# Side-chain swaps in a minibinder for a Pasteurellaceae phage protein

The site on this Pasteurellaceae phage protein poses a mixed chemical problem. It presents a strand with available backbone groups, several nonpolar side chains, and both basic and acidic patches, all facing one 88-residue minibinder. Every change in binding described here comes from prediction, not experiment, as does every structure.

Target sequence: MYQIRIKHQNGKIEMLTAESQESALAKAQQIKARHDCIIAINPTSKTICELVFVYSNGEQEDVGEYYSLKDAIKAKEQAKNRIGKADILGRVLSAVSIIKKDCL

Starting binder: MKLWSGEEEPSSIVPLNEKIKVGNLIVNILEVRRRLDKRRNEYEVIVKIEFNYGGRPEIVHKLFRVPKGEDMEKIVERKVEEFIRELQ

Predicted structure:
Amino acid sequence: MYQIRIKHQNGKIEMLTAESQESALAKAQQIKARHDCIIAINPTSKTICELVFVYSNGEQEDVGEYYSLKDAIKAKEQAKNRIGKADILGRVLSAVSIIKKDCL
Amino acid sequence: MKLWSGEEEPSSIVPLNEKIKVGNLIVNILEVRRRLDKRRNEYEVIVKIEFNYGGRPEIVHKLFRVPKGEDMEKIVERKVEEFIRELQ
Repeated sequence: MYQIRIKHQNGKIEMLTAESQESALAKAQQIKARHDCIIAINPTSKTICELVFVYSNGEQEDVGEYYSLKDAIKAKEQAKNRIGKADILGRVLSAVSIIKKDCL
Repeated sequence: MKLWSGEEEPSSIVPLNEKIKVGNLIVNILEVRRRLDKRRNEYEVIVKIEFNYGGRPEIVHKLFRVPKGEDMEKIVERKVEEFIRELQ
């Protein structure tokens, strides 16, 4: 569950919800396309999953935060086709890992 | 750029789609994610950016920390500029 908070140019705040991070971002993009506003998407879950890229040289990079294991797994699966390929900095991706944190 | 401010939300995702020019590249700042780390009195920040590099669209995430009370918008822009200049 995600809360979408929209601050309009006149200072009014509108609130929407979405069931997934992807849906929340899609709704936010649609609204920003039609209105001059600031949008914040706030997860209601206390679960934090970090997506970590592990490179063949031993370097690691946090590349995303997800607020459910389901969303983190989806992002990991989408990233798997990059394993074995160099990134823009020339680093070869060796693995994609999810680190679950218990706090929020 | 304008980011949502508020201490009652420990985590937020702010979709932006704001373009900045850094040297010869136009960089679209797609979103800023931040999480308050109360122990350190800092935000952990992930900025998602999009730009064309070598004829290909690239999407990159940059992670950094911003002390609470600092100008988040200015620091985000600076970090993006620093990264892009390192590519060039």

Each step is compared with the current lead, the best design so far. Swaps always refer to the binder.

## 1. W4→V

Binder loop residue W4 lies against target R5, I6, K7, I38, I39 and A40. With valine there, the design scores below the start. No reliable pose emerges, probably because valine cannot cover the surface spanned by the indole ring.

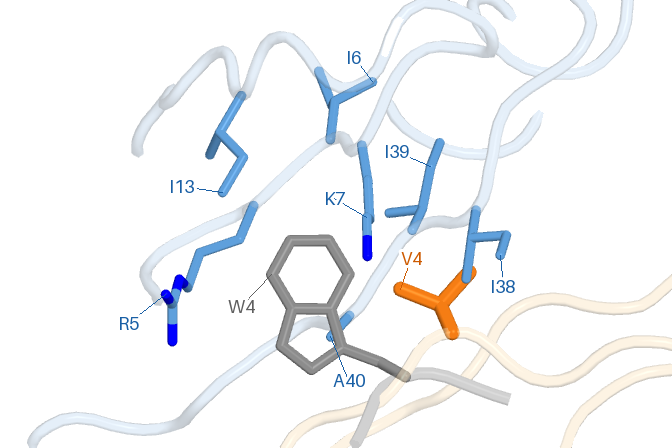
W4→V on the earlier pose near target R5, K7 and I38, with the old side chain gray, the new one orange and target residues blue. The close-ups each come from a single predicted structure, whose polar contacts are dashed; the discussion ignores those that don't recur across predictions.

## 2. S5→F

The next loop residue, S5, has no steady target contact. The swap brings a large predicted gain and becomes the current lead. The F5 backbone and binder S12 both form hydrogen bonds with target N42, while W4 leaves target I6. The ring makes no steady contact itself, so it may act by shaping the loop.

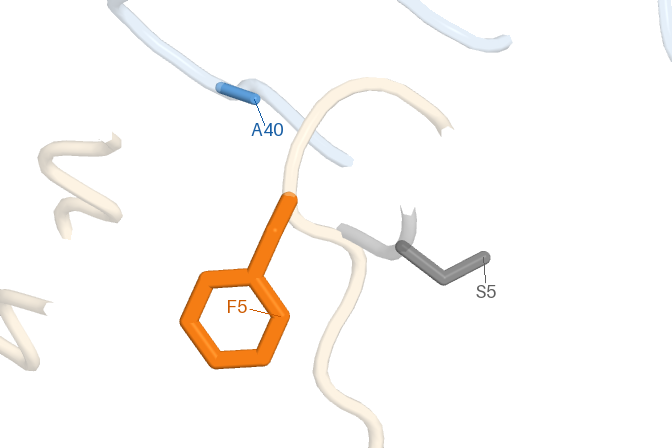
S5→F beside target A40, with the old binder laid onto the new pose.

## 3. E31→I/Y53→V

These binder strand residues meet different patches: E31 grazes target L25, and Y53 rests on target I88. The modelled interaction gets much weaker, with no dependable pose. Lost aromatic cover over I88 is a plausible cause, but neither swap is tested alone.

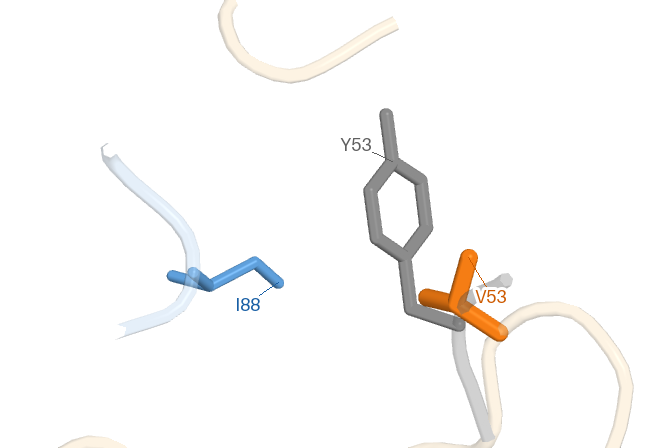
Y53→V near target I88, laid onto the earlier pose.

## 4. G6→Q

Binder loop residue G6 only brushes target R5, A40 and N42. Glutamine gives a predicted loss. It packs against target R5, but the F5 backbone bond to target N42 disappears and binder E9 trades its packing for a hydrogen bond to N42. Glycine may permit a loop shape that larger residues disturb.

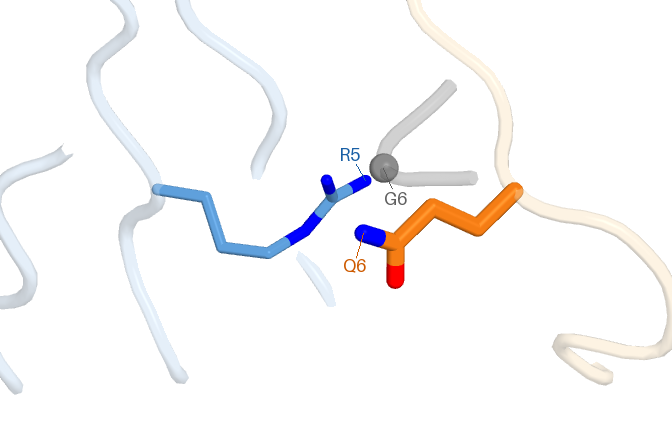
G6→Q beside target R5, with the old binder laid onto the new pose.

## 5. G6→H/L87→Y

G6 changes again, together with binder helix residue L87, which contacts target I88. The pair scores far below the current lead. H6 reaches target R5 and Y87 keeps the I88 contact, but the F5 bond to target N42 is again lost. This fits a preference for glycine, although Y87 may also contribute.

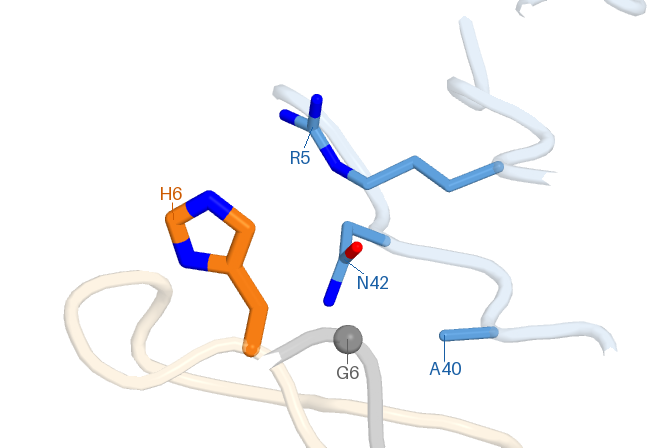
G6→H with target R5, A40 and N42.

## 6. E9→D/I46→R

Binder loop residue E9 packs against target R5 and N42 and forms a salt bridge with R5; strand residue I46 covers target G64 and E65. A large predicted loss follows. D9 keeps the bridge, but R46 only skims target V63 and G64, and the F5 bond to N42 goes. Poorer packing at either position could be responsible.

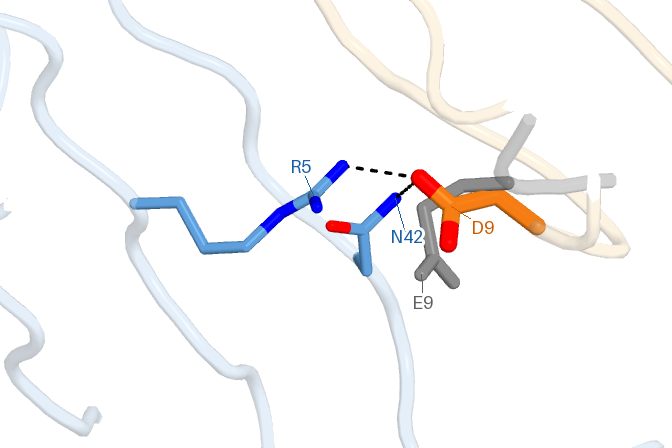
E9→D with target R5 and N42.

## 7. K62→A

K62, on the binder's fifth strand, makes no steady target contact. The alanine variant scores far below the current lead and has no trustworthy pose. Interface contacts do not explain this result.

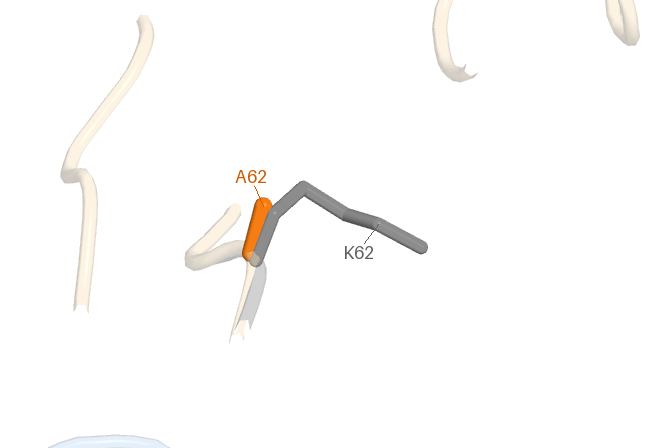
K62→A on the earlier pose, with no target residue close enough to draw.

## 8. F5→H/R33→K

The F5 backbone bonds to target N42, while binder strand residue R33 hydrogen-bonds to target Q21 and the backbone of target E65. The predicted loss is large, and the pose is uncertain. A more polar ring might unsettle the loop, but its effect cannot be separated from that of K33.

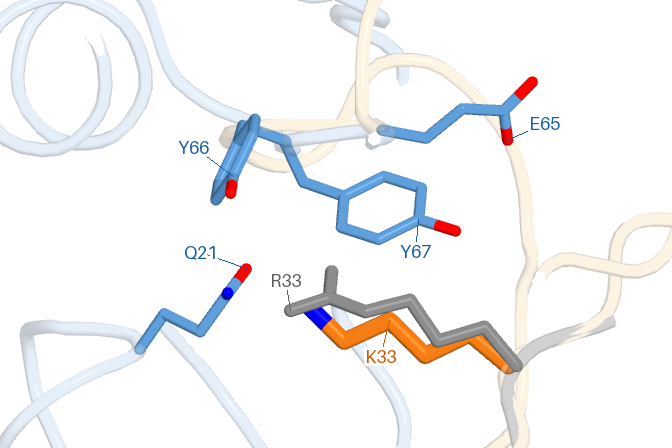
R33→K on the earlier pose near target Q21, E65, Y66 and Y67.

## 9. S11→T

On the binder's first strand, S11 makes a backbone hydrogen bond to target N42 and touches target P43 and Y67. Threonine scores level with the current lead and is not kept. All these contacts persist, suggesting room for the extra methyl group.

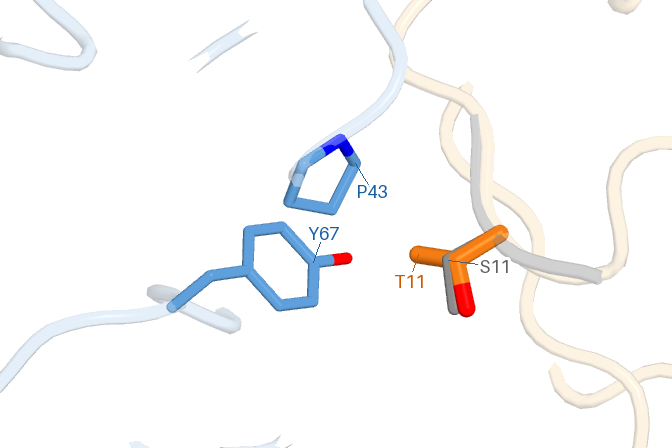
S11→T with target P43 and Y67.

## 10. P15→Y

Further along that strand, P15 sits against target I39 and I41. The modelled interaction gets weaker. Y15 reaches target A28, Q29 and K32 and bonds backbone to backbone with I39, but binder E9 loses its hold on target R5 and N42. The bulky ring may shift the strand at the loop's expense.

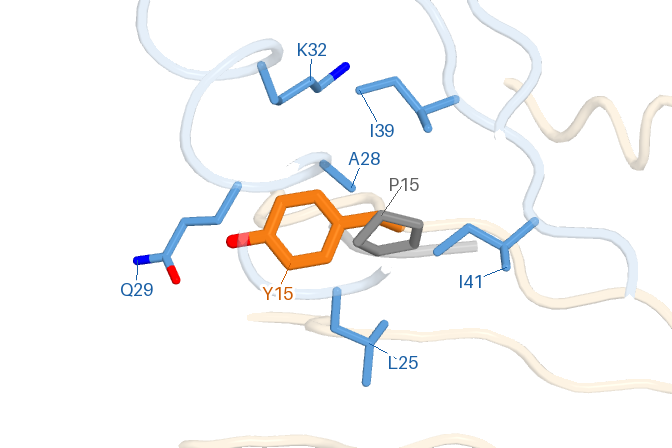
P15→Y among target L25, A28, Q29, K32, I39 and I41.

## 11. R33→D/F83→L

R33, the partner of target Q21 and E65, changes along with binder helix residue F83, which grazes target I88. The design scores far below the current lead, without a credible pose. Aspartate may be repelled by E65, or the smaller L83 may loosen the binder's fold.

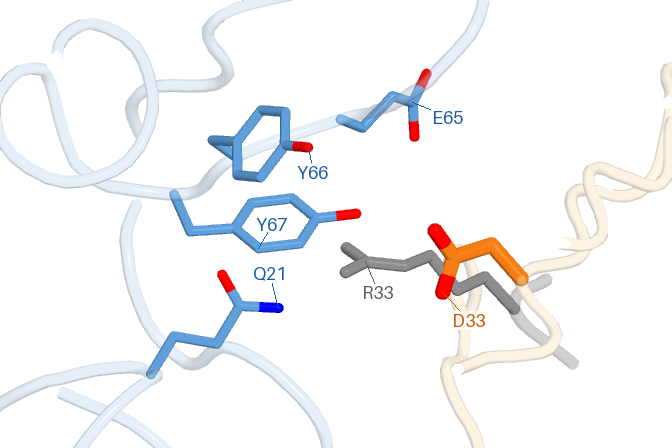
R33→D near target Q21, E65, Y66 and Y67.

## 12. F5→T/H61→W

This step replaces F5, whose backbone bonds to target N42, and binder strand residue H61, which leans on target V63. The result is a large predicted loss with no settled pose. Both designs that replace F5 fare poorly, though each carries a second swap; here tryptophan may also crowd the interface.

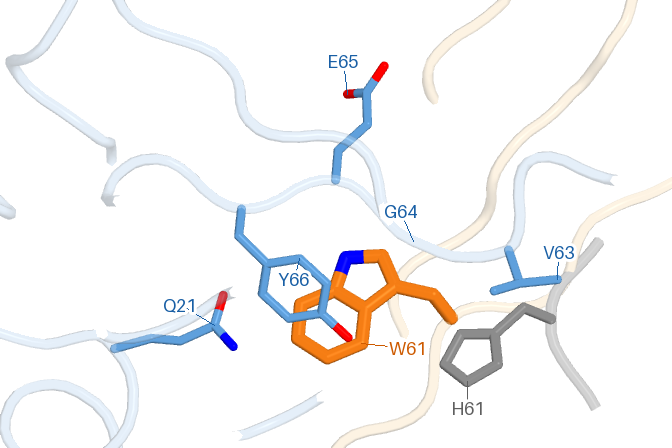
H61→W near target Q21, V63, G64, E65 and Y66.

## 13. E44→F/E86→K

Binder strand residue E44 sits near three like charges, target E50, D62 and E65, while helix residue E86 has no steady target contact. The modelled interaction gets stronger, and both swaps enter the current lead. F44 packs against E65, and binder R35 gains a salt bridge with E50. Relief of repulsion is the likely reason, although K86, still without steady contact, also makes the binder less negative.

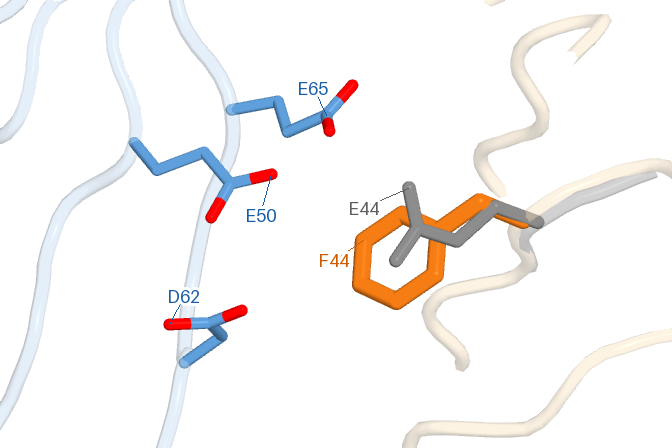
E44→F facing target E50, D62 and E65.

## 14. S11→T/R33→S

S11 contacts target N42, P43 and Y67, and R33 bonds to target Q21 and E65. The pair scores above the current lead and replaces it. T11 keeps serine's contacts, whereas S33 makes no steady ones. Binder P15 now reaches target L25, and binder L63 reaches target V63. Since S11→T alone is neutral on the earlier lead, the predicted gain may come from a small, uncharged residue at 33 letting the surfaces settle together.

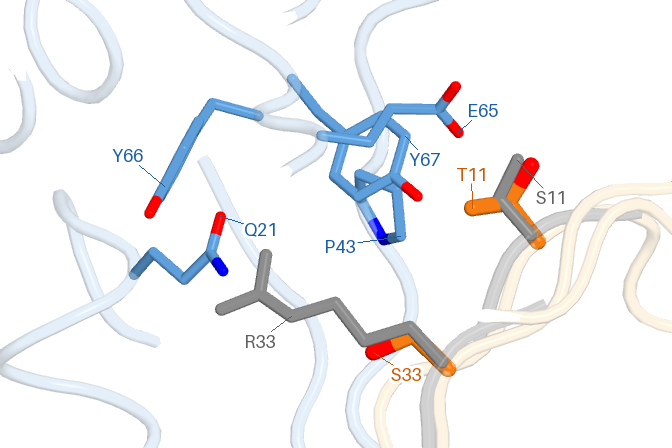
S11→T/R33→S with target Q21, P43, E65, Y66 and Y67.

## 15. E9→L

E9 provides the salt bridge to target R5 and packs against R5 and N42. With leucine, the modelled interaction is essentially unchanged, and the current lead stays. L9 keeps the packing without the bridge, suggesting that shape matters here at least as much as charge.

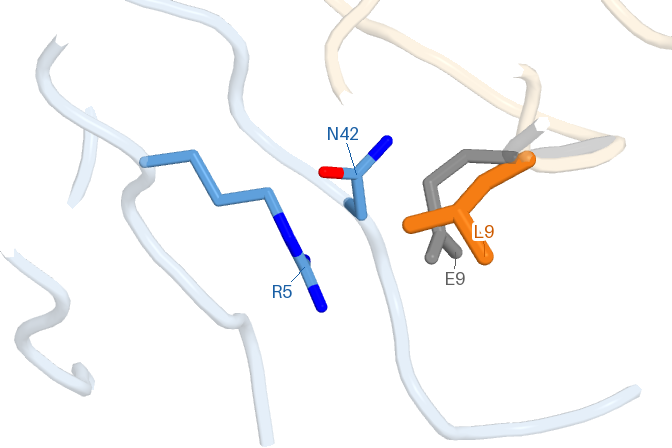
E9→L with target R5 and N42.

## 16. F44→R/L63→K

F44 rests on target E65, and binder strand residue L63 on target D62 and V63. There is no clear predicted gain or loss, so neither swap is kept. R44 forms salt bridges with target E50, D62 and E65, and K63 with D62. These may be offset by the cost of shedding water, by nearby target K101, and by lost packing from binder positions 46 and 63.

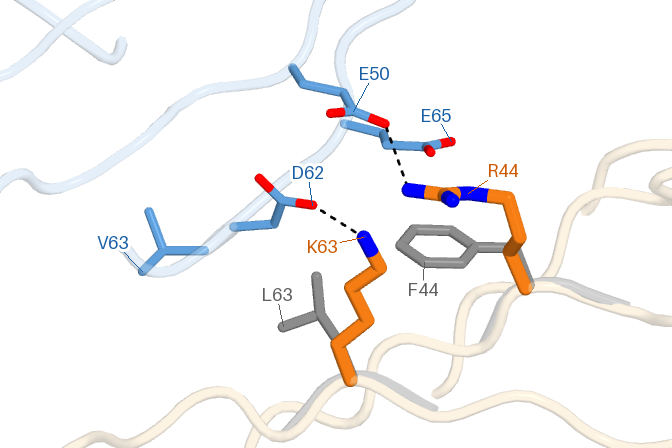
F44→R/L63→K with target E50, D62, V63 and E65.

## The final design

The best design comes from step 14 and carries S5→F/S11→T/R33→S/E44→F/E86→K. It scores far above the start, with a confidently predicted interface.

Final binder: MKLWFGEEEPTSIVPLNEKIKVGNLIVNILEVSRRLDKRRNEYFVIVKIEFNYGGRPEIVHKLFRVPKGEDMEKIVERKVEEFIRKLQ

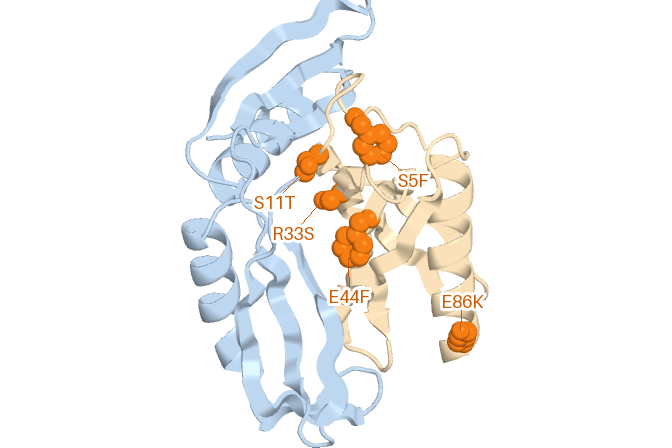
The final complex, with the target pale blue, the binder pale orange and the changed side chains as orange spheres.

## What the target wants

The predictions favor a binder loop with a large aromatic residue at 4 over target R5, K7, I38 and A40, followed by phenylalanine at 5 and glycine at 6. Position 9 accepts glutamate or leucine. The first strand grips target I41 and N42 through hydrogen bonds from positions 11 to 13, with serine or threonine at 11, isoleucine at 13 and compact proline at 15.

At the target's acidic patch, the predictions favor R35 for salt bridges, a non-acidic residue at 44 and, more tentatively, serine at 33 and isoleucine at 46. Further salt bridges bring no net predicted gain. Binder H61 and L63 cover target V63, and F51 and Y53 cover target I88, though none is tested alone.

The swaps to avoid shrink W4, enlarge G6, put a bulky ring at 15 or trim K62 to alanine. Acidic residues facing target E50, D62 and E65 also appear unfavorable.